Designing a minibinder against the methyltransferase TrmO

An arginine stands out from a loop of the target, ringed by the binder's aspartates. The target is TrmO, a tRNA (N6-threonylcarbamoyladenosine(37)-N6)-methyltransferase from the Terrabacteria group, and a 69-residue minibinder meets it at a site made mostly of loops. Every structure and binding verdict here is computed rather than measured.

Target sequence: MNSYPSCDSSGFSQLEPIAYARTGFTQKFGIPRQSGRVNSLRARIEFTARFRSSQALRGLEGFSHLWLIWQFSEVVHSDRFVPLVRPPRLSGNVRMGVFATRSPFRPNRLGLSSVKLEEVVNGDLVVSGIDLLDGTPIYDIKPYIREDVHKDAKFGFTAKEKPTYEVVFPPAVQAALPADFLQTLADVLAEDPRPAYHRDPERVYGFTFSGFEVKFRVDGVVRVLQVREEKERNNRNIT

Starting binder, the first incumbent: GYEAYKSALTALFKEYDSKLLELYVKKDYVVVIYQDKDGDQVNEPFDEDYRDLPSVIRLMRQLIEFDNQ

Computed backbone of the complex, before any changes:
């Protein structure tokens, strides 16, 4: 590692966002827990005016995958270092050192995602396999390179694969919405977006996805109950 | 709001020889940072479906008792 942190008279530098993510997730519920889990999820990486540069993107087209370095900007900041968290992958009961997890509740609240570069559009990037809230600040972008592949890696407690769920849509929903939207929504729901504590087959969950309000329950399969355009329900309140 | 969470959590942690360190009560989540009886400091978030005070207290108690087994 050849970079060194810069310090000012306060001892630390602040990071400046270079871009912001534009995604279909306006709330945390429903976001895949890791990048690359739902490869049909697309997002736009919108550079700020200062960092929008075709020169800075020269050569990027030769890479299929990128690293995004970003911030959990919606998570509270604490100056206290708190070493232990309970990752959802362990049913929320087992303590783990924060650096052995990807918990948002960590120093500097930095996130790390690998995504597929789909195209460059008007100086912005279109990527897939995202796990980001809409408006997430991006601090840096790096290409995914051959040396990032570790064929014999061990994955610790994350080695267990989570099962995915079958997703069932009512016929009226299937008829009313584009097949590719429904496939992306199904892929999101198949990852089981429920909090780790939830195991109630009768409970109805709701979240917003790409401008639609989605309601579902889980009873061995994910049963979608309703998908309604958010604008139609909100228009009465705006006027 | 905040004062009710703080009061209830302070009482809960005192029952278990533990200490509330920081508390954040937000619209869509609650974060409890505490020190347990052994000196370990833990960050415990409660999402919007479990952020109501009765749920936070019930779940926090369950976690402490699990840790003490």
């Amino acid at each position: 590692m050849n970079s060194y942190p810069s310090c000012d008279s306060s001892g630390f530098s602040q990071l400046e966002p270079i871009a912001y993510a534009r995604t279909g997730f306006t709330q945390k519920f429903g976001i895949p827990r890791q990048s690359g889990r739902v490869n049909s999820l697309r997002a736009r990486i919108e550079f700020t005016a200062r960092f929008r540069s075709s020169q800075a993107l020269r050569g990027l087209e030769g890479f299929s995958h990128l690293w995004l370095i970003w911030q959990f900007s919606e998570v509270v900041h604490s100056d206290r270092f708190v070493p232990l968290v309970r990752p959802p992958r362990l049913s929320g009961n087992v303590r783990m050192g924060v650096f052995a997890t990807r918990s948002p509740f960590r120093p500097n609240r930095l996130g790390l995602s690998s995504v597929k570069l789909e195209e460059v559009v008007n100086g912005d990037l279109v990527v897939s396999g995202i796990d980001l809230l809409d408006g997430t600040p991006i601090y840096d972008i790096k290409p995914y390179i051959r040396e990032d592949v570790h064929k014999d890696a061990k994955f610790g407690f994350t080695a267990k694969e989570k099962p995915t769920y079958e997703v069932v849509f009512p016929p009226a929903v299937q008829a009313a919405l584009p097949a590719d939207f429904l496939q992306t929504l199904a892929d999101v729901l198949a990852e089981d977006p429920r909090p780790a504590y939830h195991r109630d087959p009768e409970r109805v969950y709701g979240f917003t996805f790409s401008g639609f309000e989605v309601k579902f329950r889980v009873d061995g399969v994910v049963r979608v109950l309703q998908v309604r355009e958010e604008k139609e329900r909100n228009n009465r309140n705006i006027t | 709001g905040y004062e009710a969470y703080k009061s209830a959590l302070t009482a809960l942690f005192k029952e278990y020889d533990s200490k509330l360190l920081e508390l954040y009560v937000k619209k869509d989540y609650v974060v409890v940072i505490y020190q347990d009886k052994d000196g370990d400091q833990v960050n415990e978030p409660f999402d919007e479906d479990y952020r109501d005070l009765p749920s936070v207290i019930r779940l926090m108690r369950q976690l402490i008792e699990f840790d003490n087994q």

In a binder loop, Asp49 touches target His198 and forms a salt bridge with Arg203, while Tyr50 lies against target Tyr197 and hydrogen-bonds to His198. What is D49Q+Y50N likely to do to binding? Likely very little, so the incumbent stays. Gln49 reaches target Phe29 and makes a backbone hydrogen bond to Arg203, and Asn50 still bonds to His198. The new contacts may offset the lost salt bridge.

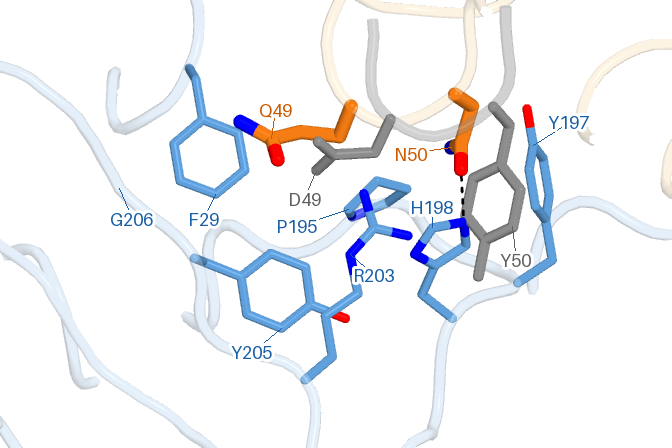
D49Q+Y50N, with old side chains in gray, new ones in orange, and target residues including Phe29, His198 and Arg203 in blue. Throughout, dashed lines are the polar contacts of just the one model drawn; some don't hold up in repeat predictions, and the text doesn't count them.

Binder Asn43, on strand 3, rests on target Val82 and Phe105 and pairs its backbone with Leu84, while Asp49 holds target Arg203. How does N43L+D49Y affect binding? It enhances predicted binding, and the mutant becomes the incumbent. Leu43 keeps the same partners. Tyr49 gives up the salt bridge but settles against target Phe29 and Tyr205, with hydrogen bonds to Arg203 and the Gly206 backbone. Both mutations plausibly suit their nonpolar neighbors, and neither can take sole credit.

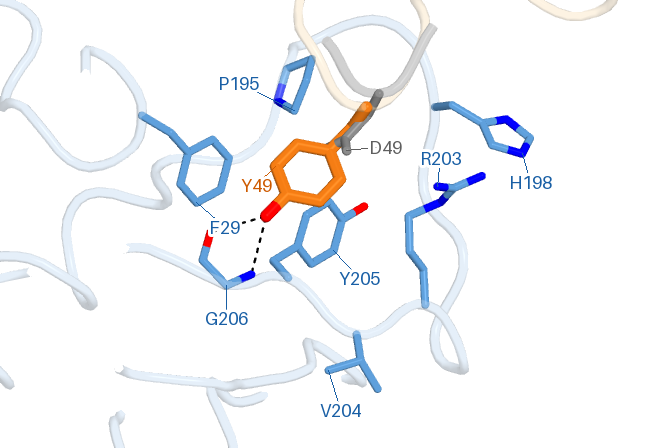
D49Y beside target Phe29, Arg203, Tyr205 and Gly206.

Binder Asp36, on strand 2, forms a salt bridge with target Arg95, and Gln41, on strand 3, skims the target loop from Arg80 to Leu84. Is D36Q+Q41W beneficial, detrimental or neutral? Detrimental, by prediction, and it is dropped. Gln36 hydrogen-bonds to Arg95, binder Asp38 picks up a salt bridge there, and Trp41 leans on Arg80. Either the lost charge or the bulky indole could be responsible.

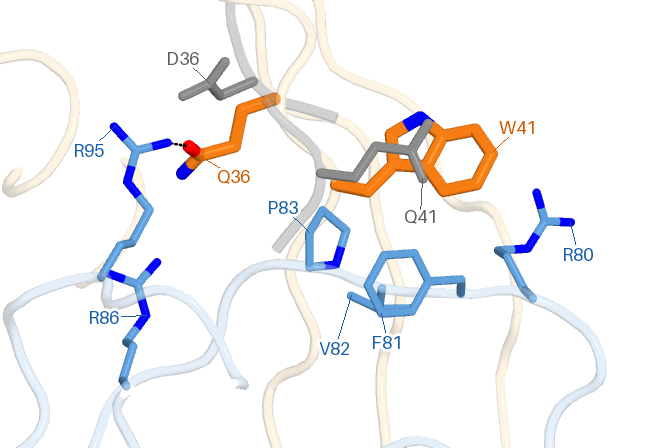
D36Q+Q41W with target Arg80, Pro83 and Arg95.

Binder Tyr50 now contacts target Pro195 and His198, and Phe66, on helix 2, touches target Asn93. What is Y50D+F66E likely to do? Likely nothing much, and the incumbent stands. Asp50 hydrogen-bonds to His198 and Glu66 still meets Asn93, suggesting that these polar partners do not need aromatic rings.

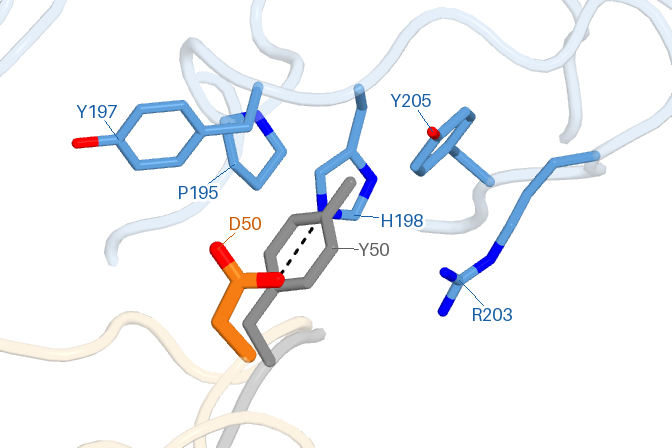
Y50D near target Pro195, Tyr197 and His198.

Asp47, in the binder loop, sits against target Pro195. What does D47S do to binding? It leaves predicted binding about the same and is not kept. Ser47 only grazes the proline, so that contact seems to matter little, though added packing elsewhere may compensate.

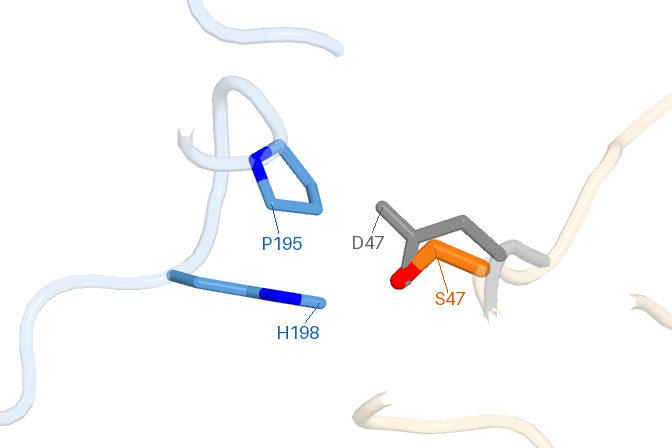
D47S beside target Pro195 and His198.

Binder Pro45, on strand 3, touches target Phe105 and makes a backbone hydrogen bond to Tyr197. Does P45H count as beneficial, detrimental or neutral? Beneficial in the model, and it is carried forward. His45 stays on Phe105 without the hydrogen bond, and binder Asp67 gains packing against target Arg95. A flat ring may fit the phenylalanine better than proline does.

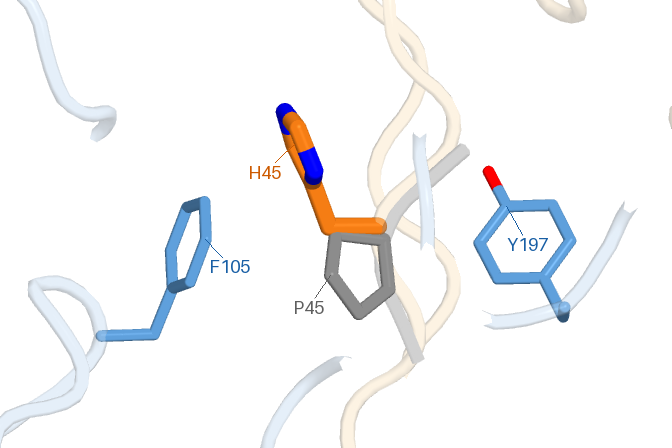
P45H with target Phe105 and Tyr197.

On binder helix 2, Leu59 lies against target Tyr197, and Asp67 forms salt bridges with target Arg86 and Arg95. What is L59Q+D67N likely to do to binding? Likely diminish it, so the mutant is set aside. Gln59 has no lasting target contact, and Asn67 touches Arg95 but loses the salt bridges. Lost packing, lost charge pairing or both could explain the decline.

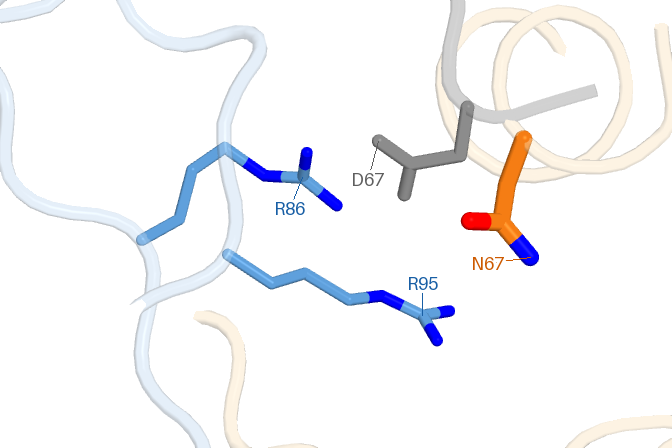
D67N facing target Arg86 and Arg95.

Binder Gln41 still only brushes the target loop around Pro83. How does Q41M change binding? Computed binding is essentially unchanged, and glutamine stays. Met41 rests on target Pro83 and pairs its backbone with Leu84, which shows that added contacts need not bring a predicted gain.

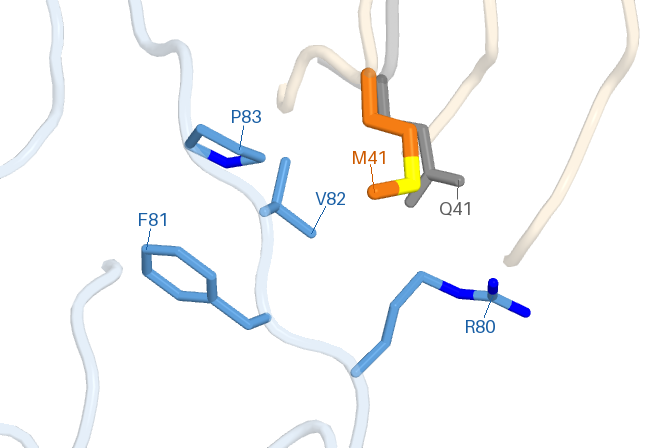
Q41M alongside target Arg80, Phe81, Val82 and Pro83.

Binder His45 lies against target Phe105. Which word fits H45F: beneficial, detrimental or neutral? Neutral, as predicted, so histidine remains. Phe45 keeps the same partner, consistent with a position that values a flat ring more than histidine's polar nitrogens.

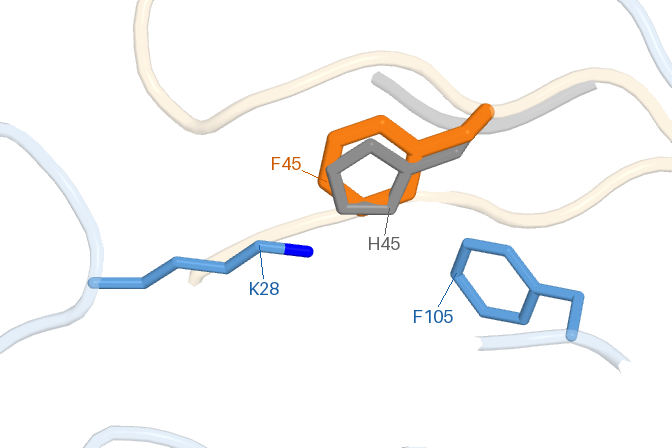
H45F near target Lys28 and Phe105.

In the incumbent, Tyr34 on strand 2 makes only glancing contact with target Arg86. What is Y34W likely to do to binding? Likely enhance it, and this mutant takes over. Trp34 merely brushes target Arg86 and Arg95, so the contacts do not explain the gain.

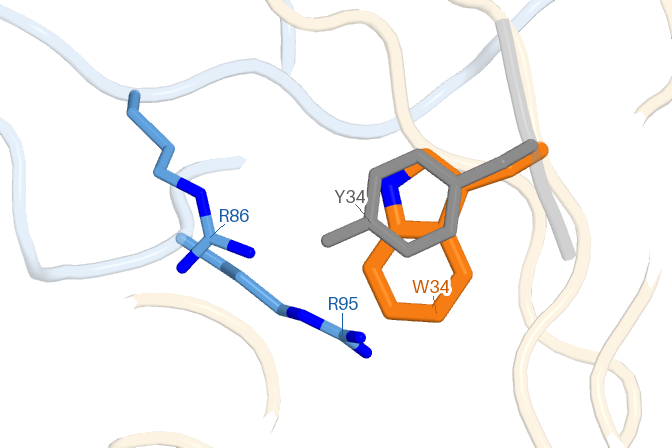
Y34W with target Arg86 and Arg95.

Binder Phe66 rests on target Asn93. What does F66E do on its own? It leaves modelled binding much as it was and is not adopted. Glu66 hardly reaches target Gly92 and Asn93, suggesting that close packing here is dispensable.

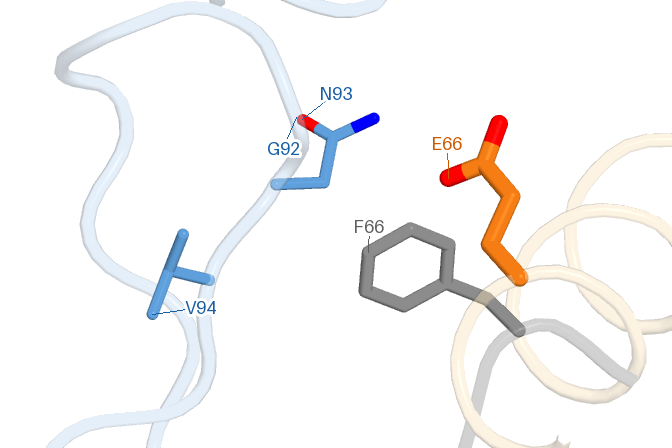
F66E beside target Gly92, Asn93 and Val94.

Binder Lys26, on strand 1, grazes target Val76, while Asp36 pairs with target Arg95. Is K26N+D36A beneficial, detrimental or neutral? The prediction is detrimental, and the incumbent holds. Asn26 makes no steady contact, and Ala36 scarcely reaches Arg95, although binder Asp38 again forms a substitute salt bridge. Both mutants lacking Asp36 fare worse, which points to its charge, but neither changes it alone.

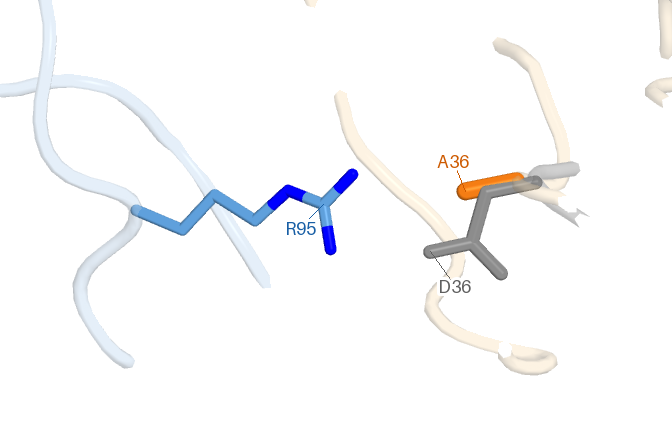
D36A next to target Arg95.

Binder Val42, on strand 3, nestles against target Leu84 and Arg95. What is V42Y likely to do to binding? Likely diminish it severely, so valine stays. Tyr42 touches the same residues, but binder Asp36 and Asp40 lose their salt bridges to Arg95, and Asp40 also leaves Leu84. The large ring probably crowds this cluster apart, and a new bridge from binder Glu44 to Arg95 does not make up for it.

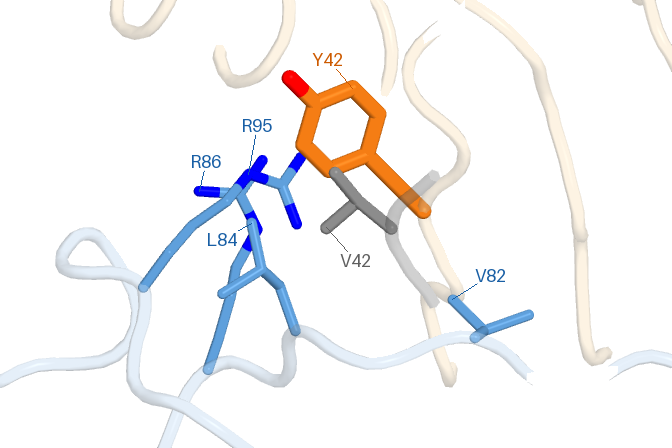
V42Y among target Val82, Leu84, Arg86 and Arg95.

On binder helix 2, Leu59 touches target Tyr197 and Leu63 touches target Arg86. How does L59K+L63F affect binding? It enhances predicted binding, and both mutations join the incumbent. The partners are unchanged, but each pair now sets a positive charge beside an aromatic ring. Cation–π attraction is a plausible reason, though the share of each mutation is unknown.

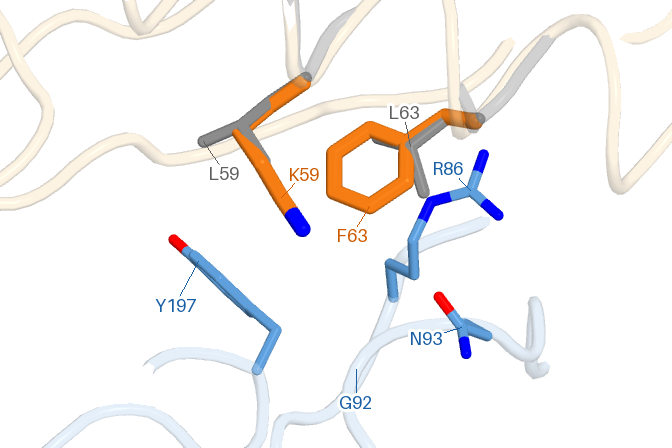
L59K+L63F with target Arg86, Asn93 and Tyr197.

Binder Tyr50 now lies against target Tyr197 and His198. Is Y50D alone beneficial, detrimental or neutral? Neutral in the computation, so tyrosine is retained. Asp50 exchanges the packing for a hydrogen bond to His198, apparently an even trade.

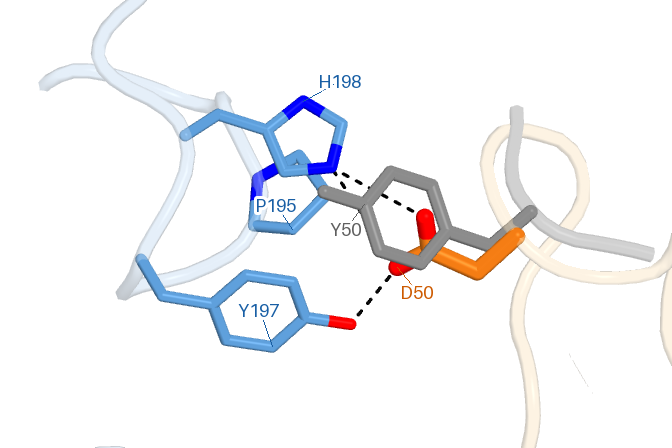
Y50D beside target Pro195, Tyr197 and His198.

Binder Tyr49 contacts target Phe29 and Tyr205 and hydrogen-bonds to Arg203 and Gly206. What is Y49F likely to do to binding? Likely next to nothing, and the incumbent remains. Phe49 loses the hydrogen bonds and sits among target Phe29, Pro195, His198 and Arg203. The hydroxyl therefore seems optional when a ring fills this space.

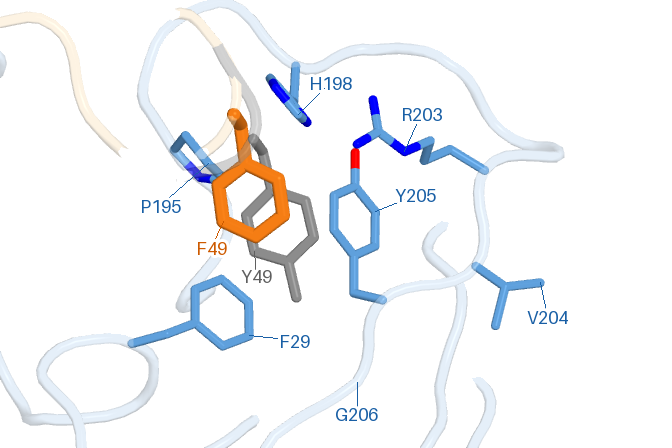
Y49F among target Phe29, Pro195, His198, Arg203 and Tyr205.

The best design overall carries Y34W+N43L+P45H+D49Y+L59K+L63F. It is predicted to bind far better than the starting binder, and its interface is modelled with confidence.

Final sequence: GYEAYKSALTALFKEYDSKLLELYVKKDYVVVIWQDKDGDQVLEHFDEYYRDLPSVIRKMRQFIEFDNQ

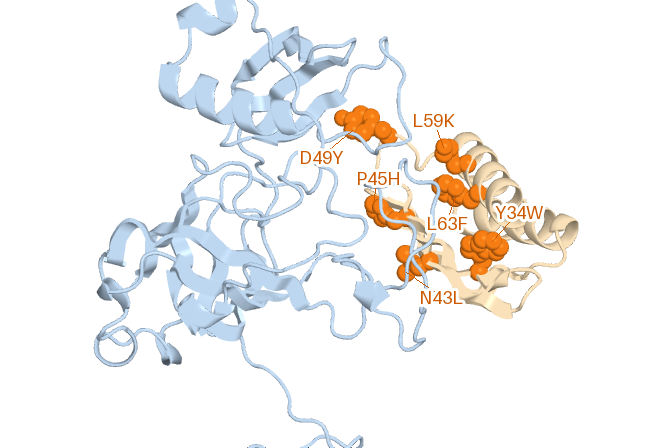
The final complex, with the target in pale blue, the binder in pale orange and the side chains that differ from the start as orange spheres.

The predictions favor a binder that meets target Arg86 and Arg95 with acidic side chains, supplied here by Asp36, Asp40, Glu44 and Asp67, and keeps a compact valine at position 42. They favor leucine at binder position 43 against target Val82 and Phe105 together with an aromatic residue at 49 beside target Phe29, and a flat ring at 45 on Phe105. Lysine at 59 and phenylalanine at 63 are favored as a pair, opposite target Tyr197 and Arg86, and tryptophan at 34 helps for no evident reason. Binder Leu21, Glu22, Tyr24 and Tyr29 cover the target loop from Glu74 to Arg80, but their preferences are untested.

Binder positions 47, 50 and 66 accept the polar replacements tried, and 41 accepts methionine, with little predicted effect. The predictions disfavor the combinations that remove the charge from binder Asp36 or Asp67 and, most strongly, a bulky tyrosine at position 42 beside the salt bridges to target Arg95.